Scientist: The target is YjbR, a protein from Actinomycetes, though our sequence may be just one domain of it. Which site are we considering?

Colleague: A surface of strands and loops that mixes aromatic and charged side chains. Every structure and outcome here comes from computational prediction, and none is confirmed by experiment.

Scientist: The target sequence is: MATSAHVRTIALGLPETEERTTWNQPTFRVQGKIFCWLTEDGAAAGVKVNKAERTELIAADPEKFFHTEHDTRYNVVQIRLDRIDQDELAELVRDAWQATAPARLRSSLEQ

The starting antibody Fv is: VH: EVQLLESGGGLVQPGGSLRLSCAASGLTLSSSPMTWVRQAPGKGLEWVSGISVSGGNTYYADSVKGRFTISRDNSKNTLYLQMNSLRAEDTAVYYCAKLGFIDFAGNYWGQGTLVTVSS VL: DIQMTQSPSSLSASVGDRVTITCRSSQGIYDYLAWYQQKPEKAPQSLIYAADKLNSGVPSRFSGSGSGTDFTLTISNLQPEDFATYYCQQLADALGTFGGGTKVEIK

The predicted pose of the binder on its target:
């Protein structure tokens, strides 16, 4: 079971990642681009993920993964934090960072 | 089908008050921040006010601070704008809009409600 | 506050023309920029989000480009239904500032 504190710890541990609050929601950014964010109540996190992978994640575990009608137009999925373990959460947050970060930074993390 | 519908506009004297409503159907407002945008006759779009998902943070253009109050009632799926101390320069069509902030807006807009402030 | 300078304020063009509209922000906004089309007496309609991504149903003759402070909307092969007013909006903060608009008129 994960929490918003786990999301923050994972994201801020990634290279050149900063936290910036927008619309009262924490966002995590690499070179200003959002790859992860927390809902106002801290019960869910959103991460960047391509639409095909979003479909697969939701189909595999709709109790854990979802999207809002707003999200259908974007490459994101939401995660219910009380339904995911910390290792799986970390993998998804790192993958979102990888999809967003410049190539130079991605090489350093792959190691 | 997604629809945003503004209401509450009309003719009011300077110094008067109006309350605008924006009712949503086909979508849930509680998942996104909301804004009010206005357009004076023959003029461009002007951002007026915004409100966070929970209603805990509100934002106002300098031209309306202290006079306008944005609020939301997520149980009624409705956004409000209370307009007090109205002035002639507040005359405009008022639109509500639903915004995204993560990958940028594919906005939903209402059709607008006209507010006319005139003696 | 983030200020948006949009140019030109108006232009005249013919069907089939290629037109270019620009927006400049007073500070960096990354790709947090949207473009809208508005026809007389209608609500604005979303064209472009994230500076360069087309909304669903928008013809491919519309394209957006830019990042940081300088942004461009291009309409290739202008059609009769494209004569309208176009606005940019920054979405980098909660204040959502608009550009002044560009009216595209038939020559």
């Amino acid at each position: 079971m994960a929490t918003s504190a786990h999301v923050r710890t994972i994201a801020l541990g990634l290279p050149e990642t900063e936290e910036r609050t927008t619309w009262n929601q924490p966002t995590f950014r690499v070179q200003g681009k959002i790859f992860c964010w927390l809902t106002e109540d801290g019960a869910a996190a959103g991460v960047k993920v391509n639409k095909a992978e979003r479909t697969e994640l939701i189909a595999a575990d709709p109790e854990k993964f979802f999207h809002t009608e707003h999200d259908t137009r974007y490459n994101v999925v939401q995660i219910r934090l009380d339904r995911i373990d910390q290792d799986e959460l970390a993998e998804l947050v790192r993958d979102a960072w990888q999809a967003t970060a410049p190539a130079r930074l991605r090489s350093s993390l792959e190691q | 089908e997604v629809q945003l519908l503004e209401s509450g506009g009309g003719l009011v004297q300077p110094g008067g008050s109006l309350r605008l409503s924006c009712a949503a159907s086909g979508l849930t407002l509680s998942s996104s921040p909301m804004t009010w945008v206005r357009q004076a006759p023959g003029k461009g779009l002007e951002w007026v006010s915004g409100i966070s998902v929970s209603g805990g943070n509100t934002y106002y253009a300098d031209s309306v601070k202290g006079r306008f109050t944005i609020s939301r009632d997520n149980s009624k799926n409705t956004l409000y704008l209370q307009m007090n101390s109205l002035r002639a320069e507040d005359t405009a069509v008022y639109y509500c809009a639903k915004l995204g902030f993560i990958d940028f807006a594919g906005n939903y807009w209402g059709q607008g409600t006209l507010v006319t402030v005139s003696s | 506050d983030i200020q948006m300078t949009q140019s030109p304020s108006s232009l005249s063009a013919s069907v089939g023309d290629r037109v270019t509209i620009t927006c400049r922000s007073s500070q960096g906004i990354y790709d947090y920029l949207a473009w809208y089309q508005q026809k007389p007496e209608k609500a604005p309609q979303s064209l472009i989000y994230a500076a360069d991504k087309l909304n669903s149903g928008v013809p491919s003759r519309f394209s957006g480009s830019g990042s940081g402070t300088d942004f461009t909307l291009t309409i290739s092969n202008l059609q009769p239904e494209d004569f309208a007013t176009y606005y940019c909006q920054q979405l980098a903060d909660a204040l959502g500032t608009f550009g002044g608009g560009t009216k595209v008129e038939i020559k």

Colleague: Numbering runs sequentially along each chain, without an antibody scheme. Residues marked heavy or light are the antibody's, and all others are the target's. The best design so far is the parent.

Scientist: We begin with heavy S52G in CDR-H2 and light Y49I in the framework. What do the original residues touch?

Colleague: That is unclear, since the starting antibody cannot be placed reliably. With these substitutions computed binding goes down. The placement remains uncertain, so contacts offer no explanation, and the start stays the parent.

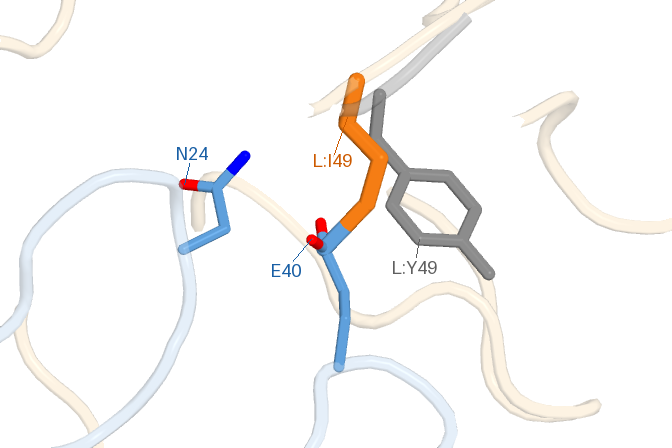
Light Y49I is shown with target Asn24 and Glu40, with the old side chain gray, the new one orange and target residues blue. Throughout, dashed lines are the polar contacts of just the one model drawn; only those that persist from model to model count as bonds in the text.

Scientist: What about heavy G100D in CDR-H3 with light A92Y in CDR-L3, where neither old residue has known contacts?

Colleague: The modelled interface improves, and this becomes the parent. Heavy Asp100 lies against target His70 and Tyr74 and hydrogen-bonds to both. Light Tyr92 rests against Arg20, with hydrogen bonds that include one from its backbone. Replacing tiny residues with polar ones may anchor both chains, though their shares cannot be separated.

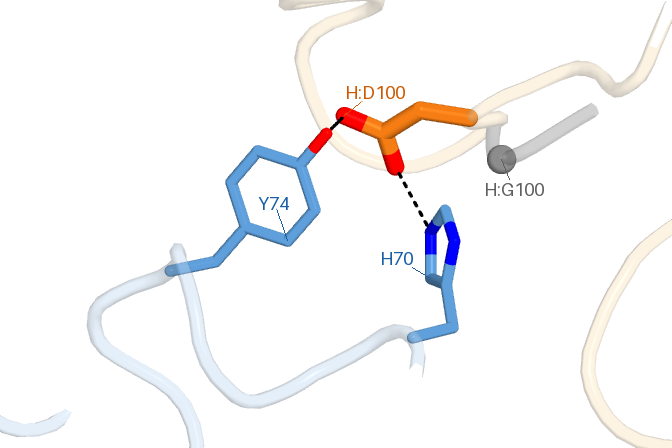
Heavy G100D appears with target His70 and Tyr74.

Scientist: Next come heavy G26A and light Y30H, one in each chain's first CDR.

Colleague: Heavy Gly26 grazes target Glu69, while light Tyr30 lies against Gln31 and Gly32. Predicted affinity decreases, and the design has no dependable placement. Histidine may cover that target loop less well, or alanine may restrict the heavy backbone.

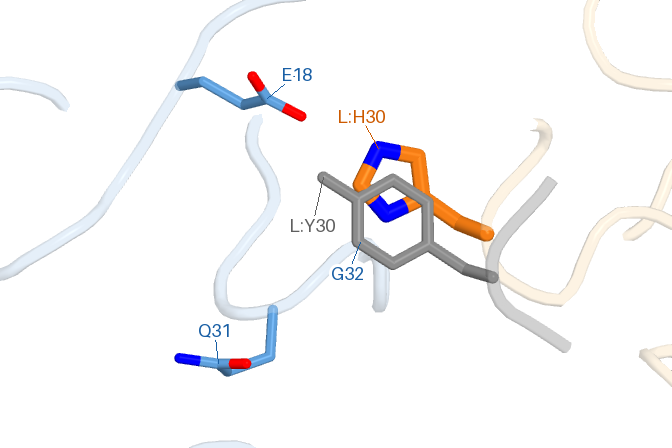
Light Y30H is drawn with target Glu18, Gln31 and Gly32.

Scientist: How does heavy G50Y/A105L fare?

Colleague: Heavy Gly50 just reaches target Trp23, and heavy Ala105 sits against Tyr74, hydrogen-bonding to it through the backbone. The pair is predicted to be severely damaging, leaving the binding geometry unresolved. Both substitutions add bulk beside a target ring, so crowding is plausible.

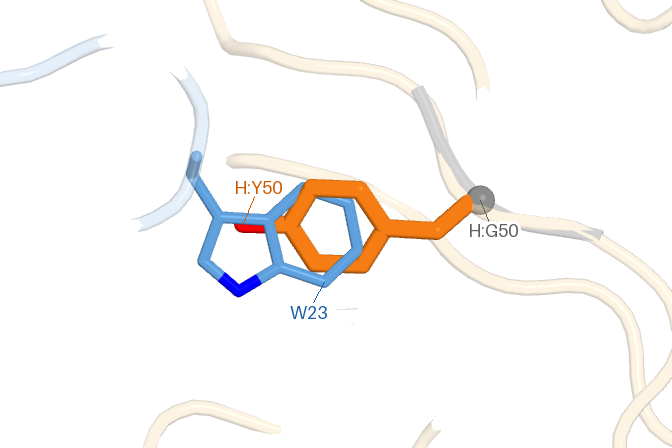
Heavy G50Y is shown beside target Trp23.

Scientist: And heavy G50A/S52G?

Colleague: Besides heavy Gly50 near Trp23, this changes heavy Ser52, which hydrogen-bonds to target Glu40. Computed binding goes down sharply, and no reliable arrangement emerges. Perhaps heavy position 50 has no room even for a methyl group, but losing the serine hydroxyl could also matter.

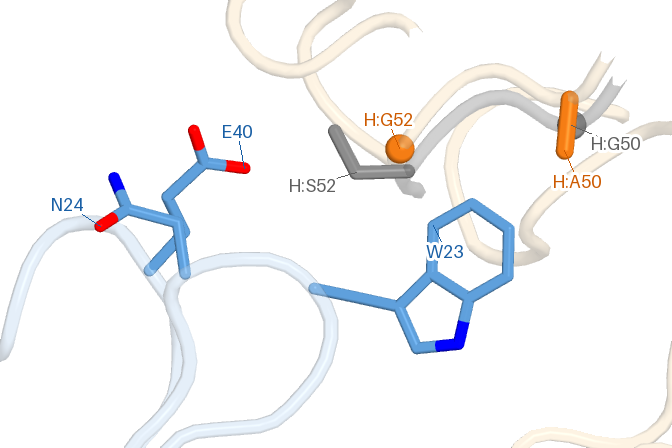
Heavy G50A/S52G appears with target Trp23, Asn24 and Glu40.

Scientist: What happens with heavy G106A/N107V, toward the end of CDR-H3?

Colleague: Heavy Gly106 brushes target Arg73 and Tyr74, and heavy Asn107 has no consistent partner. Predicted affinity increases greatly, giving a new parent. Both new residues only skim Arg73, but heavy Asp100 gains hydrogen bonds to Thr72 and the Arg73 backbone while giving up the one to His70. Heavy Ser52 and Val53 lose their bonds to Glu40. Alanine and valine allow fewer backbone shapes than glycine and asparagine, so I suspect they settle the loop into a better fit.

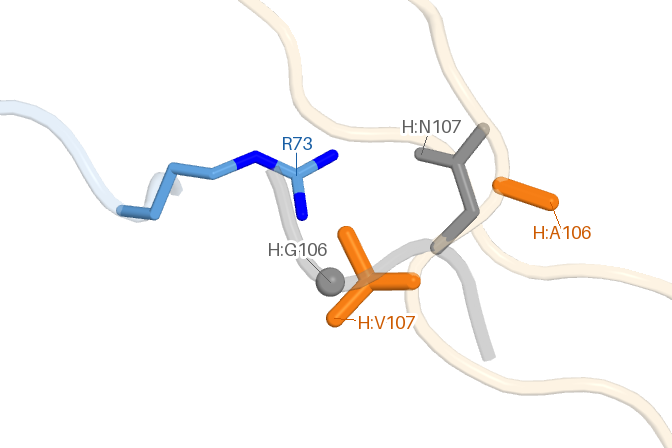
Heavy G106A/N107V is drawn with target Arg73.

Scientist: Now take light N55L/D93Y.

Colleague: Light Asn55 in CDR-L2 hydrogen-bonds to target Arg73, and light Asp93 lies at the edge of Arg20. The modelled interface deteriorates badly, and the antibody's position becomes uncertain. Leucine's side chain cannot accept a hydrogen bond, and tyrosine removes a negative charge near an arginine. Either could be costly.

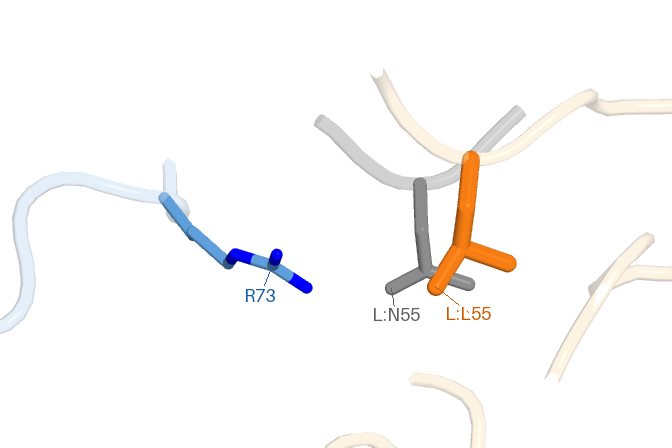
Light N55L is shown with target Arg73.

Scientist: What do two leucines do, in heavy N57L/A106L?

Colleague: Heavy Asn57 rests against target Asn24 and hydrogen-bonds to it, while heavy Ala106 lightly contacts Arg73. The change is predicted to destabilize the complex strongly. Heavy Leu57 keeps the contact without the bond, and heavy Leu106 finds no regular partner. Heavy Asp100 trades its bonds with Thr72 and Arg73 for His70 and Tyr74, which suggests that CDR-H3 slips back toward its earlier seating.

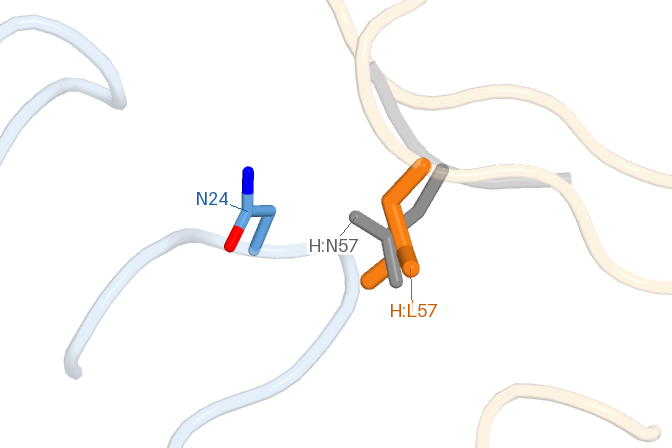
Heavy N57L appears beside target Asn24.

Scientist: Then there is heavy I102L with light Y30W.

Colleague: Heavy Ile102 nestles against target Trp37 and Tyr74, and light Tyr30 covers Gln31 and Gly32. This is predicted to be advantageous, so it becomes the parent. Heavy Leu102 keeps both aromatic partners and also reaches Ile34, while light Trp30 meets the same residues as before. Leucine branches farther from the backbone and may fill the hydrophobic patch better. Tryptophan's broader ring may also contribute.

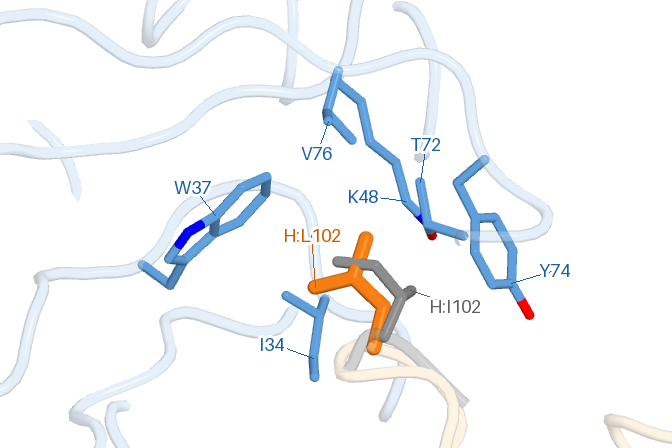
Heavy I102L is drawn among target Ile34, Trp37, Lys48, Thr72, Tyr74 and Val76.

Scientist: How about heavy S31V/S32H in CDR-H1?

Colleague: Heavy Ser31 lies against target Glu69 and hydrogen-bonds to it, whereas heavy Ser32 hardly reaches it. Predicted affinity decreases. Heavy Val31 still touches Glu69 but cannot donate a side-chain bond, and heavy His32 leans on His70. That new contact apparently does not repay the loss of a hydroxyl beside a carboxylate.

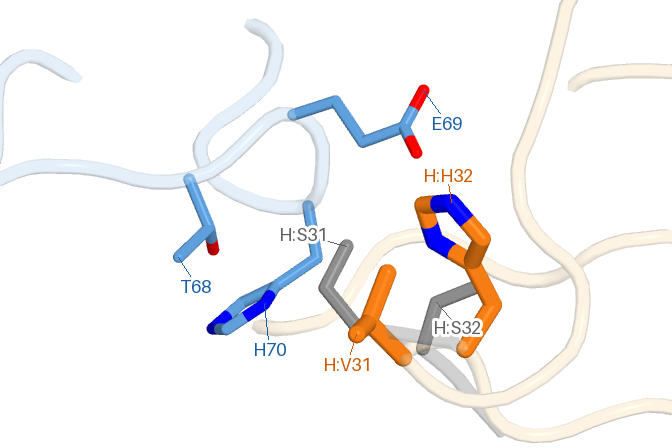
Heavy S31V/S32H is shown with target Thr68, Glu69 and His70.

Scientist: And heavy S31N/L99I?

Colleague: Heavy Ser31 has that bond to Glu69, and heavy Leu99 presses against target Trp23. Here the modelled interface deteriorates markedly. Heavy Asn31 contacts Thr68 instead, and heavy Ile99 stays on Trp23. Although heavy Thr28 picks up bonds to Glu69, heavy Thr35 leaves Trp23, heavy Lys98 loses its salt bridge to Asp71, and heavy Asp100 its bond to Thr72. Either altered shape could be displacing the neighbouring loops.

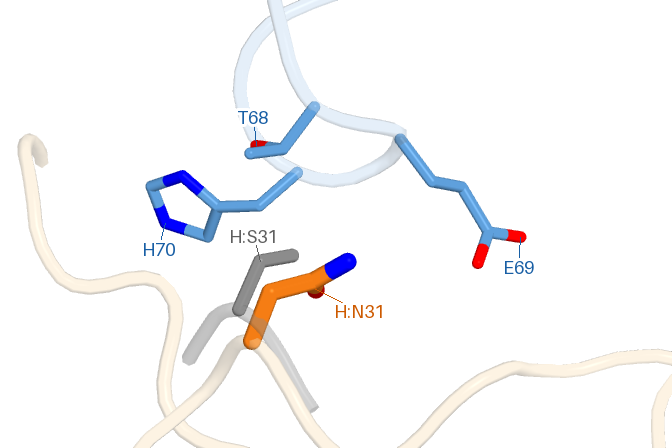
Heavy S31N appears with target Thr68, Glu69 and His70.

Scientist: What follows from heavy I51L with light A50V?

Colleague: Both old residues are marginal contacts, heavy Ile51 with target Trp23 and light Ala50 with Tyr74. Computed binding goes down. The replacements remain just as marginal, heavy Asn57 gains a bond to Glu40, and light Tyr32 shifts its packing from Gly32 to Arg29. These contacts do not clearly explain the decline.

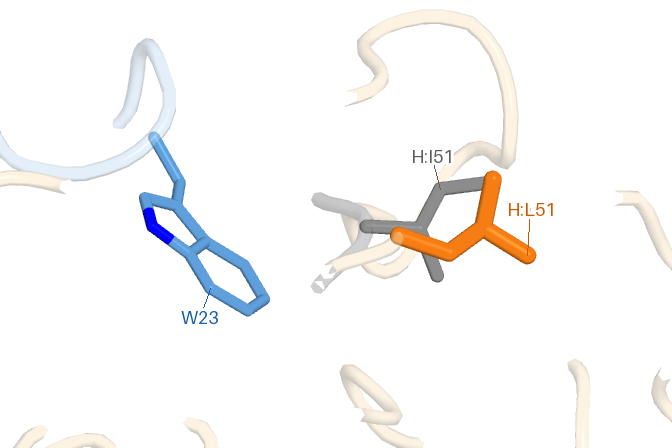
Heavy I51L is drawn beside target Trp23.

Scientist: Light W30Y/Y92A restores two starting residues. What does that do?

Colleague: In the parent, light Trp30 covers target Gln31 and Gly32, and light Tyr92 lies along Arg20 with a backbone hydrogen bond. The reversal is predicted to be damaging. Light Tyr30 contacts Gly32 and bonds to Glu18, but light Ala92 scarcely reaches Arg20, and heavy-chain contacts with Trp23 and Asn24 are lost. This supports keeping the two larger residues, without showing which matters more.

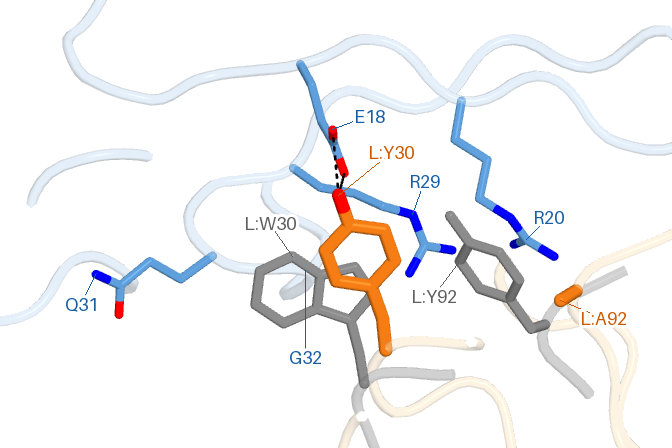
Light W30Y/Y92A is shown with target Glu18, Arg20, Arg29, Gln31 and Gly32.

Scientist: What about heavy F101L/F104V in CDR-H3?

Colleague: Heavy Phe101 contacts target Trp37, Glu69 and Thr72, and heavy Phe104 contacts Thr22, Trp23 and Ile34. Predicted affinity decreases steeply, and the complex has no trustworthy geometry. Smaller aliphatic side chains probably cannot replace the broad surfaces these rings present to the target's tryptophans.

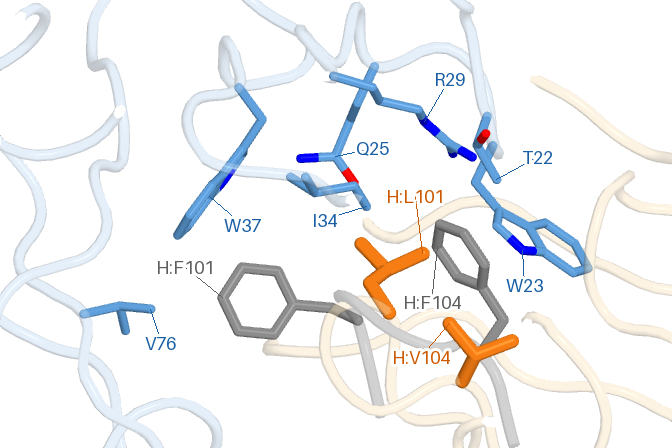
Heavy F101L/F104V appears among target Thr22, Trp23, Gln25, Arg29, Ile34, Trp37 and Val76.

Scientist: And heavy S54D/V107L?

Colleague: Heavy Ser54 hydrogen-bonds to target Glu40 through both side chain and backbone, and heavy Val107 skims Asp71 and Arg73. The pair is predicted to destabilize the complex considerably. Heavy Asp54 keeps the backbone bond but puts a negative charge beside Glu40, and heavy Leu107 only brushes Arg73. Heavy Lys98 loses Asp71 and heavy Asp100 loses Thr72. Charge repulsion and a shifted CDR-H3 are both plausible causes.

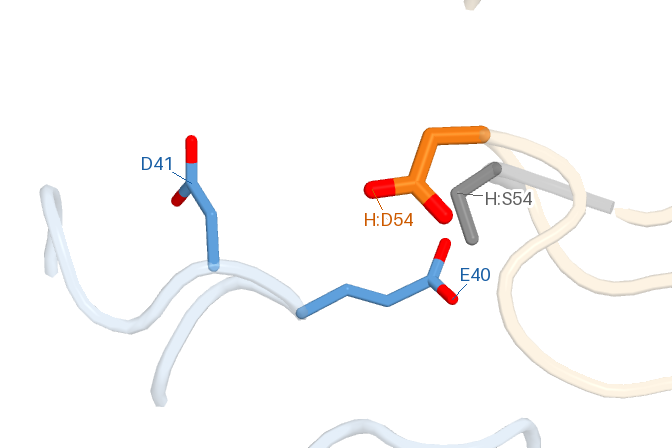
Heavy S54D is drawn with target Glu40 and Asp41.

Scientist: Which design is best overall?

Colleague: The one carrying heavy G100D/I102L/G106A/N107V and light Y30W/A92Y. Its computed binding is far above the start's, and its interface is predicted with confidence. Its sequence is: VH: EVQLLESGGGLVQPGGSLRLSCAASGLTLSSSPMTWVRQAPGKGLEWVSGISVSGGNTYYADSVKGRFTISRDNSKNTLYLQMNSLRAEDTAVYYCAKLDFLDFAAVYWGQGTLVTVSS VL: DIQMTQSPSSLSASVGDRVTITCRSSQGIWDYLAWYQQKPEKAPQSLIYAADKLNSGVPSRFSGSGSGTDFTLTISNLQPEDFATYYCQQLYDALGTFGGGTKVEIK

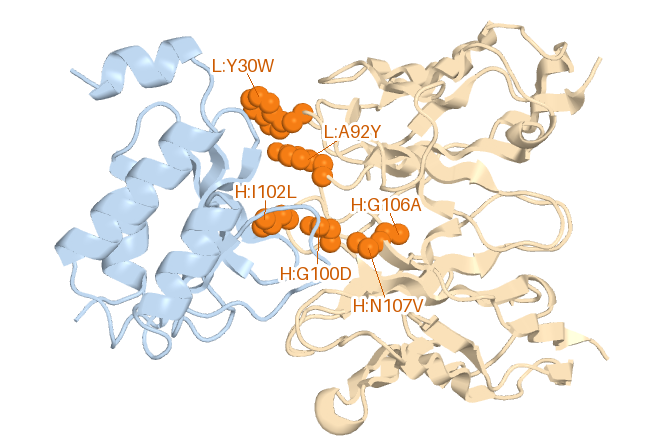
The final complex shows the target in pale blue, the antibody in pale orange and side chains that differ from the start as orange spheres.

Scientist: So what does this target want from a binder?

Colleague: The predictions favor a hydrophobic CDR-H3 centre, with leucines at heavy 99 and 102 and aromatic rings at heavy 101 and 104, covering target Trp23, Ile34, Trp37 and Tyr74. Complementary polar groups surround it. Heavy Lys98 pairs with Glu69 and Asp71, heavy Asp100 bonds to Thr72 and the Arg73 backbone, and heavy Asp103 and light Asn55 engage Arg73. Light Asp31 pairs with Lys33.

At the rim, they favor serines at heavy 31 and 54 facing the glutamates, asparagine at heavy 57 facing Asn24, and large aromatics at light 30 and 92. Alanine and valine at heavy 106 and 107 appear to support the loop.

Since the substitutions come in pairs, single-position advice is inference. The predictions argue against added bulk at heavy 50, 105 or 106, shrinking the CDR-H3 phenylalanines, swapping hydrogen-bonding side chains for hydrophobic ones, and placing an acid beside target Glu40.